# Substitutions in a nanobody against a VRR-NUC domain protein

The starting design was a 126-residue nanobody that laid its CDR3 loop along a target strand and rested CDR2 against a neighbouring helix. The target was a VRR-NUC domain-containing protein from a marine sediment metagenome. All structures and binding changes were computed, and none was confirmed by measurement.

Target sequence: MPKQGPEYRFRTRLCRRFDWAGYVAVKCAGSRPFDLIVMKGGYVAAVELKALGEDISPEQRSMQVRLAEQAGIDLILLRQYPRGRVLAVSLLEGDLSERGLQMLIEVLEGFLVDE

Starting design: QVQLVESGGGLVQAGGSLRLSCAASGRTSSIENVGWFRQAPGKEREIVGAIWWRVGKTYYADSVRGRVTISRDYAQNTVYLQMNSLKPEDTAVYYCAATRPLIFGGDYEPSIFDYWGQGTQVTVSS

Residues are numbered sequentially along each chain, without an antibody scheme. In CDR3, binder Leu102 and Phe104 formed backbone hydrogen bonds with target Ala88 and Val86, while binder Asp107 and Glu109 met target Arg83 and Arg85. In CDR2, binder Trp52 lay against target Ile105, and binder Arg54 and Val55 against target Leu101.

Each mutant was built from and compared with the baseline, the best design up to that point.

## 1. F104L and I112T

Binder Phe104 had packed against target Ala88, Leu104 and Leu108, and binder Ile112 against target Tyr81. With F104L and I112T, the binder was expected to bind far less tightly. The complex could not be modelled reliably. Losing the aromatic ring may have underfilled a hydrophobic patch, but neither substitution was tried alone.

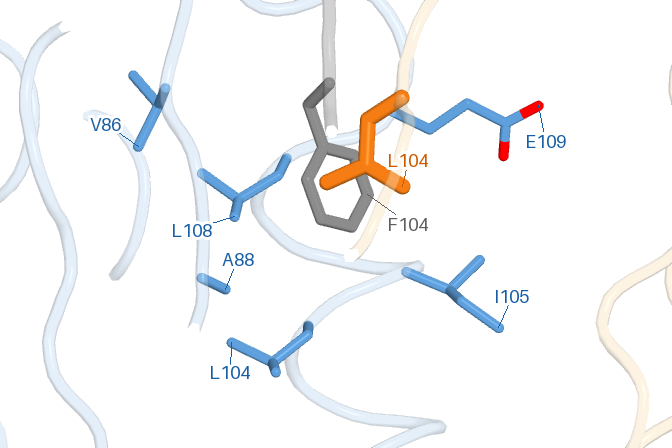
F104L near target Val86, Ala88, Leu104 and Leu108, with the old side chain gray, the new one orange and target residues blue. Only one of the repeated predictions is pictured each time, with dashes for its possible hydrogen bonds; only those that persist from model to model count as bonds in the text.

## 2. I103T

Here I103T altered a residue resting on target Leu87. Predicted binding was diminished. Threonine still touched that leucine, and binder Ile112 joined it, but the smaller, more polar side chain probably suited this nonpolar partner less well.

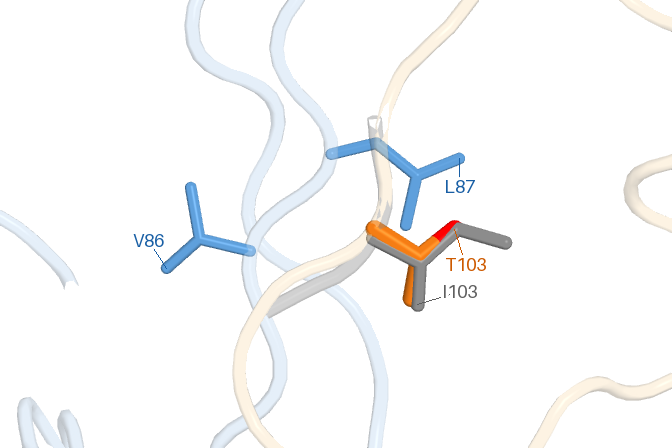
I103T beside target Val86 and Leu87.

## 3. W52G and E109D

Binder Trp52 had covered target Ile105, and binder Glu109 had formed salt bridges with target Arg83 and Arg85. Adding W52G and E109D was predicted to make binding weaker. Glycine made no lasting contact, and the shorter aspartate bridged only to target Arg85. Removing the tryptophan's broad surface was a plausible cause, though the two effects were not separated.

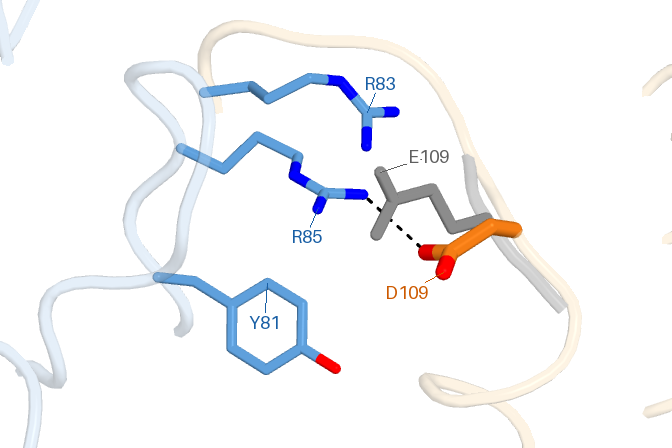
E109D beside target Tyr81, Arg83 and Arg85.

## 4. E109R

E109R reversed the charge facing target Arg83 and Arg85. In the model, it rendered the binder about as sticky as before. The new arginine sat near the like charge of target Arg83, and binder Asp107 and Ser111 each lost a hydrogen bond, while three CDR3 residues gained packing. Either that packing compensated, or the salt bridges had contributed little.

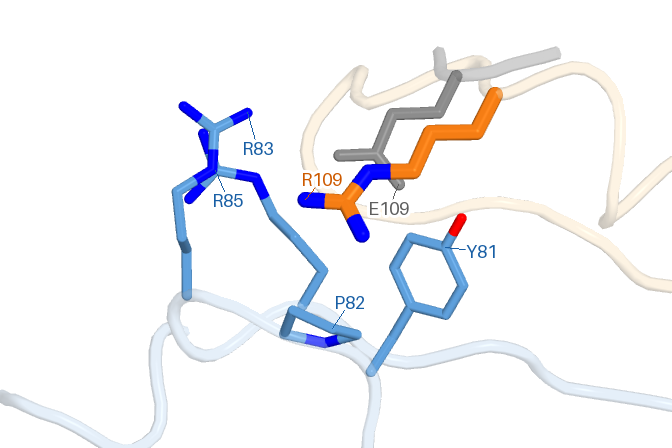
E109R beside target Tyr81, Pro82, Arg83 and Arg85.

## 5. S29T

Binder Ser29, in CDR1, had only grazed target Asp95. The prediction for S29T: essentially no change in binding. Threonine made the same glancing contact, so its extra methyl group probably had little to act on. The starting design remained the baseline.

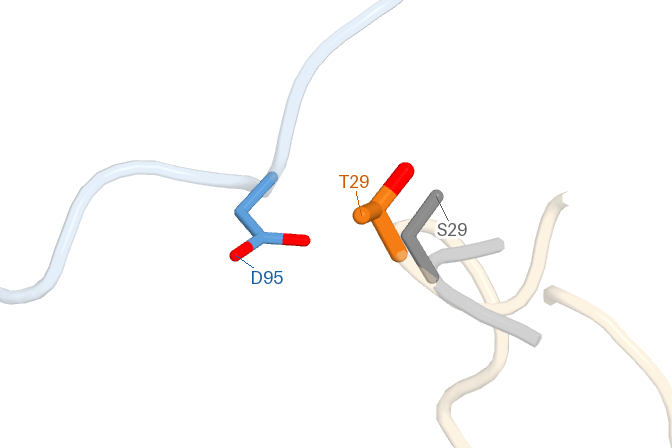
S29T beside target Asp95.

## 6. P101E

P101E was evaluated at a CDR3 proline lying loosely against target Leu87, Ala88 and Val89. This mutant was predicted to bind more strongly than the baseline, and replaced it. Glutamate formed a salt bridge with target Arg79 and packed against target Leu87 and Val89, while binder Glu109 gained a hydrogen bond to target Tyr81. The benefit may have come from closer packing or a freer backbone as much as from charge.

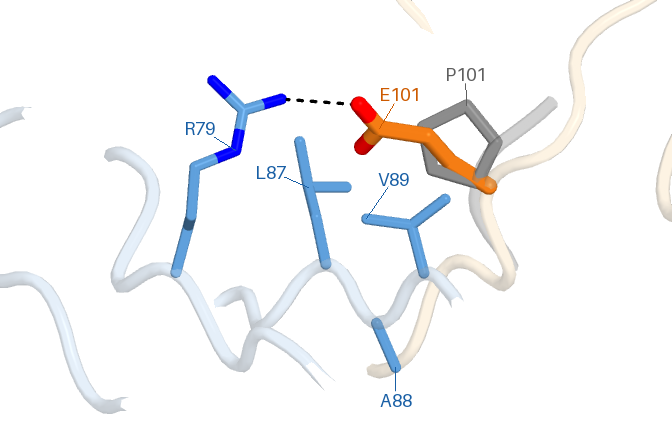
P101E beside target Arg79, Leu87, Ala88 and Val89.

## 7. S29Y

In the new baseline, binder Ser29 hydrogen-bonded to target Asp95. With S29Y, the binder was expected to bind about as tightly. Tyrosine lay against target Gly94 and Asp95, apparently trading a hydrogen bond for packing of similar worth. Serine was retained.

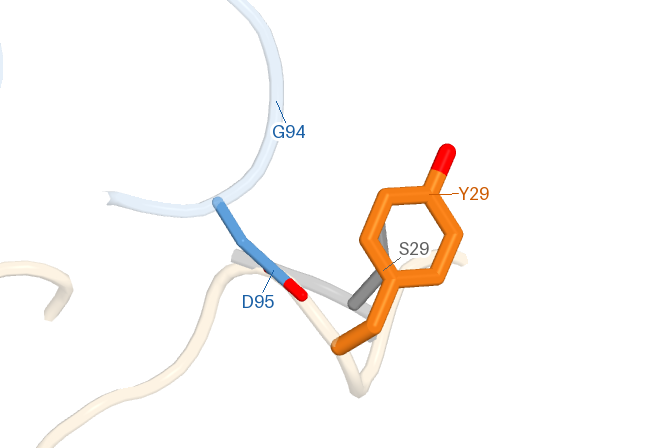
S29Y beside target Gly94 and Asp95.

## 8. R27K

Here R27K changed a CDR1 residue that had brushed target Glu93. Computed binding was essentially unaffected, and the baseline stood. Lysine kept the positive charge but found no consistent partner, suggesting that this peripheral position contributed little.

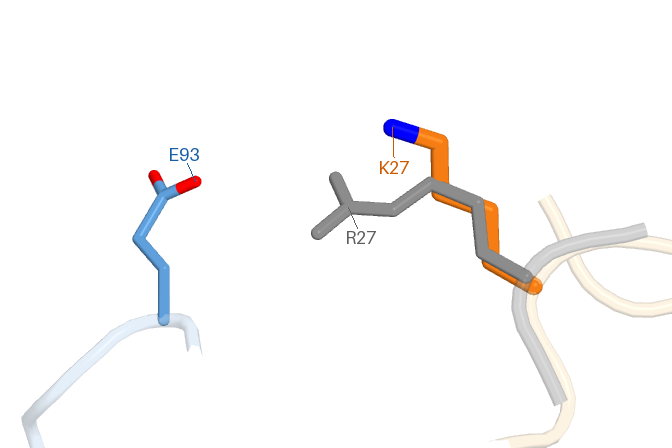
R27K near target Glu93.

## 9. L102E

Binder Leu102 had paired its backbone with target Ala88 and leaned on target Leu101. Adding L102E was predicted to make binding much weaker. No trustworthy bound arrangement emerged, so the new contacts were unknown. Placing a carboxylate on a hydrophobic surface probably meant stripping away its water without supplying a partner.

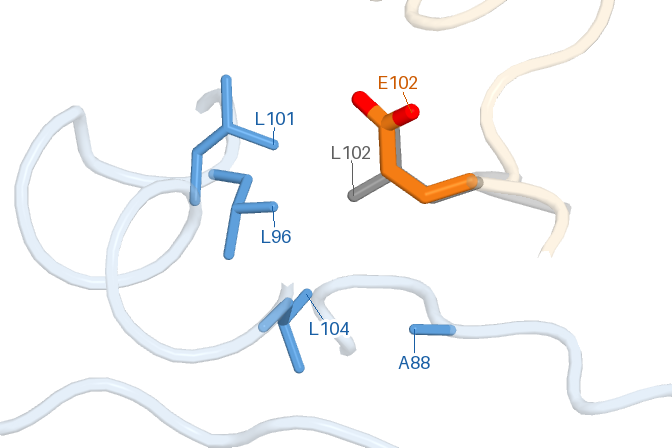
L102E near target Ala88, Leu96, Leu101 and Leu104.

## 10. W53R and E109P

Binder Trp53 had made no stable target contact, whereas binder Glu109 had engaged target Tyr81, Arg83 and Arg85. Together, W53R and E109P rendered the modelled binder stickier, and both joined P101E in the baseline.

The new arginine also lacked a regular partner. Proline gave up the polar contacts and packed against target Tyr81, while binder Asp107 gained a salt bridge to target Arg85. Proline may have steadied the loop, but neither substitution could be credited alone.

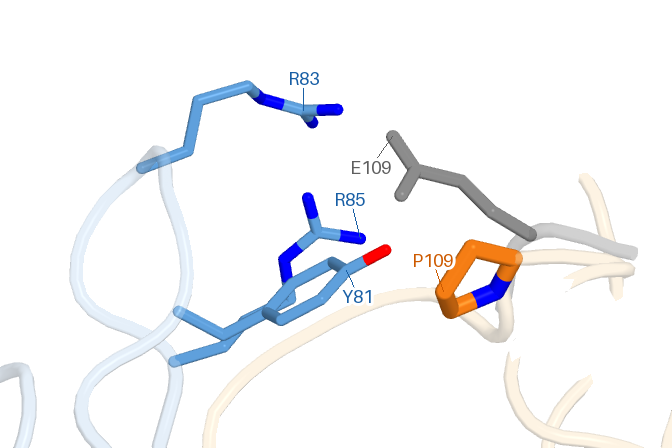
E109P beside target Tyr81, Arg83 and Arg85.

## 11. R100Q

Binder Arg100 had rested on target Val89 and hydrogen-bonded to the backbone of target Ser90 and Leu92. The prediction for R100Q: a worse binder. Glutamine preserved the packing but lost both bonds, probably because it lacked arginine's reach and array of donors.

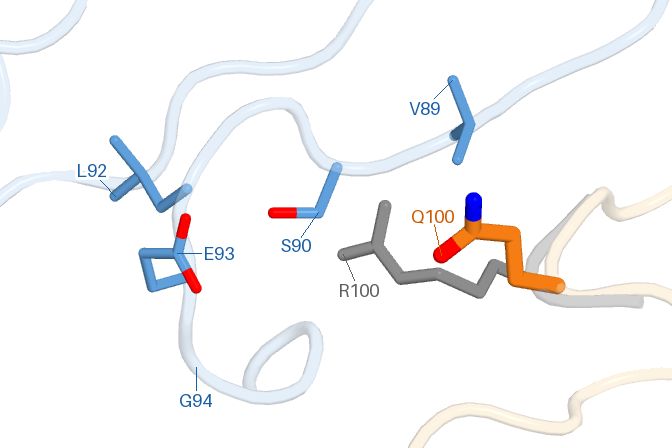
R100Q beside target Val89, Ser90 and Leu92.

## 12. L102G and G105H

L102G and G105H were evaluated together. Binder Leu102 had contacted target Ala88 and Leu101, and binder Gly105 had skimmed target Arg83, Arg85 and Leu112. This mutant was predicted to bind far more weakly than the baseline, and its placement was uncertain. Loss of the leucine's packing, crowding by histidine, or both could have been responsible.

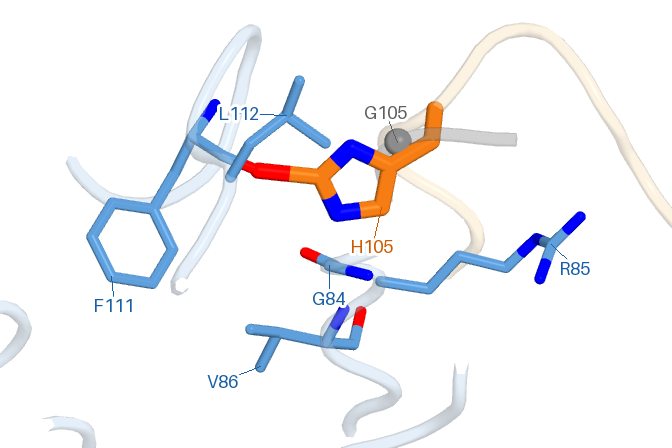
G105H near target Gly84, Arg85, Val86, Phe111 and Leu112.

## 13. K57S and E101F

In this baseline, binder Lys57 only lightly touched target Glu109, while binder Glu101 bridged to target Arg79 and rested on target Val89. With K57S and E101F, the binder was expected to bind less tightly.

Serine made no persistent contact. Phenylalanine packed against target Leu87 and Val89, but the salt bridge disappeared, as did both hydrogen bonds from binder Arg100 to the target backbone. The bulky ring may have disturbed its neighbour, although K57S could also have contributed.

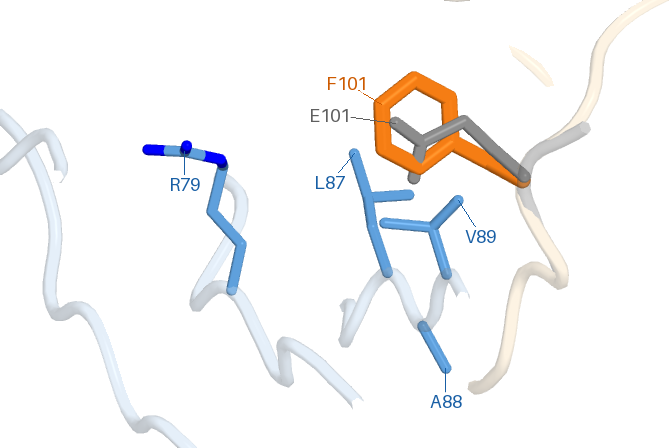
E101F beside target Arg79, Leu87, Ala88 and Val89.

## 14. S30I and E101Q

Here S30I changed a residue at the fringe of target Asp95, and E101Q neutralized the partner of target Arg79. Predicted binding was largely unaffected, and neither was kept.

Isoleucine remained peripheral, while glutamine retained contact with target Val89 without the salt bridge. Binder Arg100 lost its contacts with target Val89 and Ser90, and binder Arg27 gained a hydrogen bond to the backbone of target Glu93. The salt bridge therefore seemed dispensable, unless the other changes masked its loss.

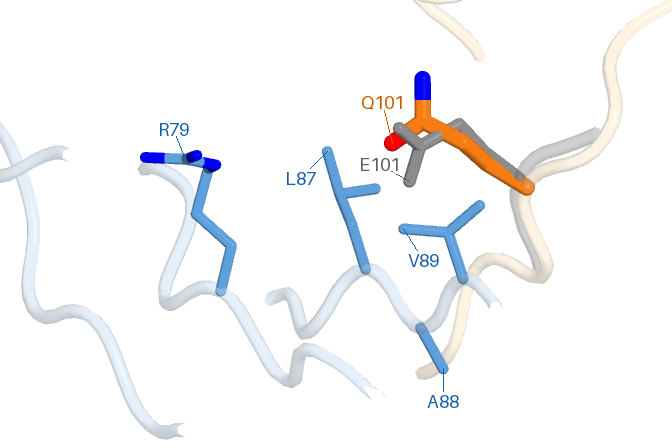
E101Q beside target Arg79, Leu87, Ala88 and Val89.

## 15. G105M

Binder Gly105 had made only faint contact with target Arg83, Arg85 and Leu112. Adding G105M was predicted to make binding weaker. Methionine gained packing against target Tyr81 and Arg85, so contacts did not explain the result. The loop may have needed glycine's small size or unusual backbone angles.

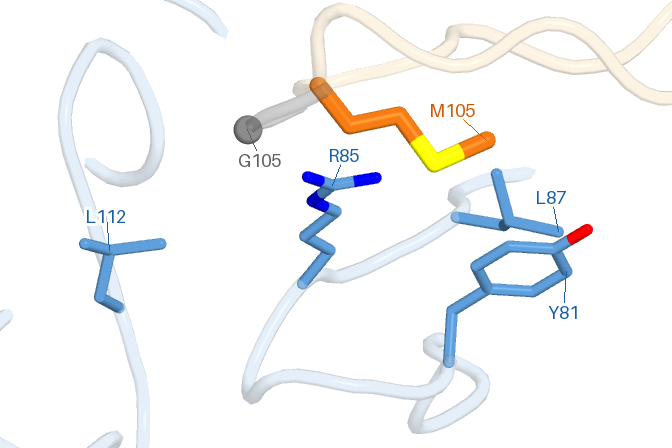
G105M beside target Tyr81, Arg85, Leu87 and Leu112.

## 16. P109D

Binder Pro109 had lain against target Tyr81. P109D left the modelled binder about as sticky as before, and proline stayed. Aspartate formed salt bridges with target Arg83 and Arg85, which apparently offered no net advantage, perhaps because water competed for the charges.

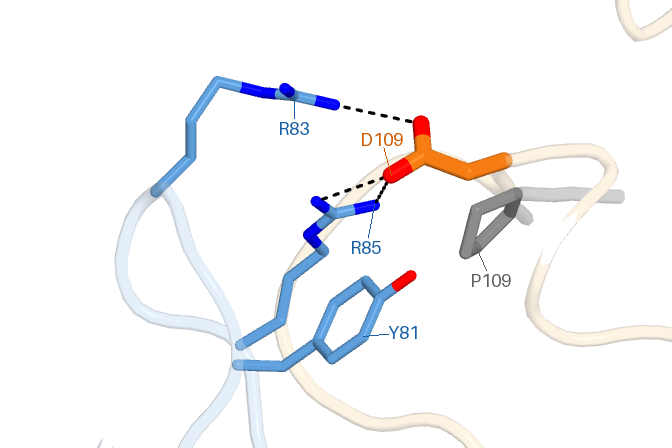
P109D beside target Tyr81, Arg83 and Arg85.

## The final design and what the target wanted

The best design was mutant 10, carrying W53R, P101E and E109P. It was predicted to bind far better than the starting design, with a confidently modelled interface.

Final sequence: QVQLVESGGGLVQAGGSLRLSCAASGRTSSIENVGWFRQAPGKEREIVGAIWRRVGKTYYADSVRGRVTISRDYAQNTVYLQMNSLKPEDTAVYYCAATRELIFGGDYPPSIFDYWGQGTQVTVSS

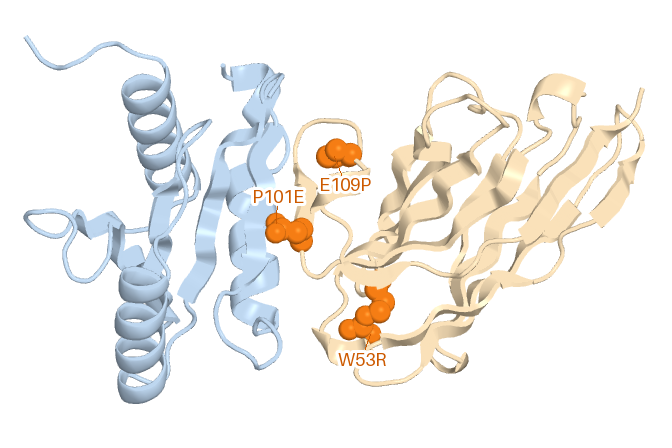
The final complex, with the target pale blue, the binder pale orange and side chains that differ from the start as orange spheres.

The predictions favored an interface carried by CDR3, with its backbone paired to target Val86 and Ala88. Hydrophobic side chains suited its centre: binder Leu102 against target Leu101, binder Ile103 against target Leu87, and probably binder Phe104 against the target helix. Binder Trp52 appeared to add support on that helix, though it and Phe104 were changed only in double mutants.

Around this core, the predictions favored arginine at binder position 100 to reach the target backbone, glutamate or perhaps glutamine at 101, and glycine at 105. Binder Asp107 paired with target Arg83 and Arg85 but was never varied. Binder position 109 tolerated proline or either charge, and the CDR1 substitutions made little difference.

The models disfavored charge or polarity in the hydrophobic centre, bulk at binder position 105 and, less certainly, smaller core residues or an aromatic ring at 101. Extra contacts alone did not reliably improve predicted binding.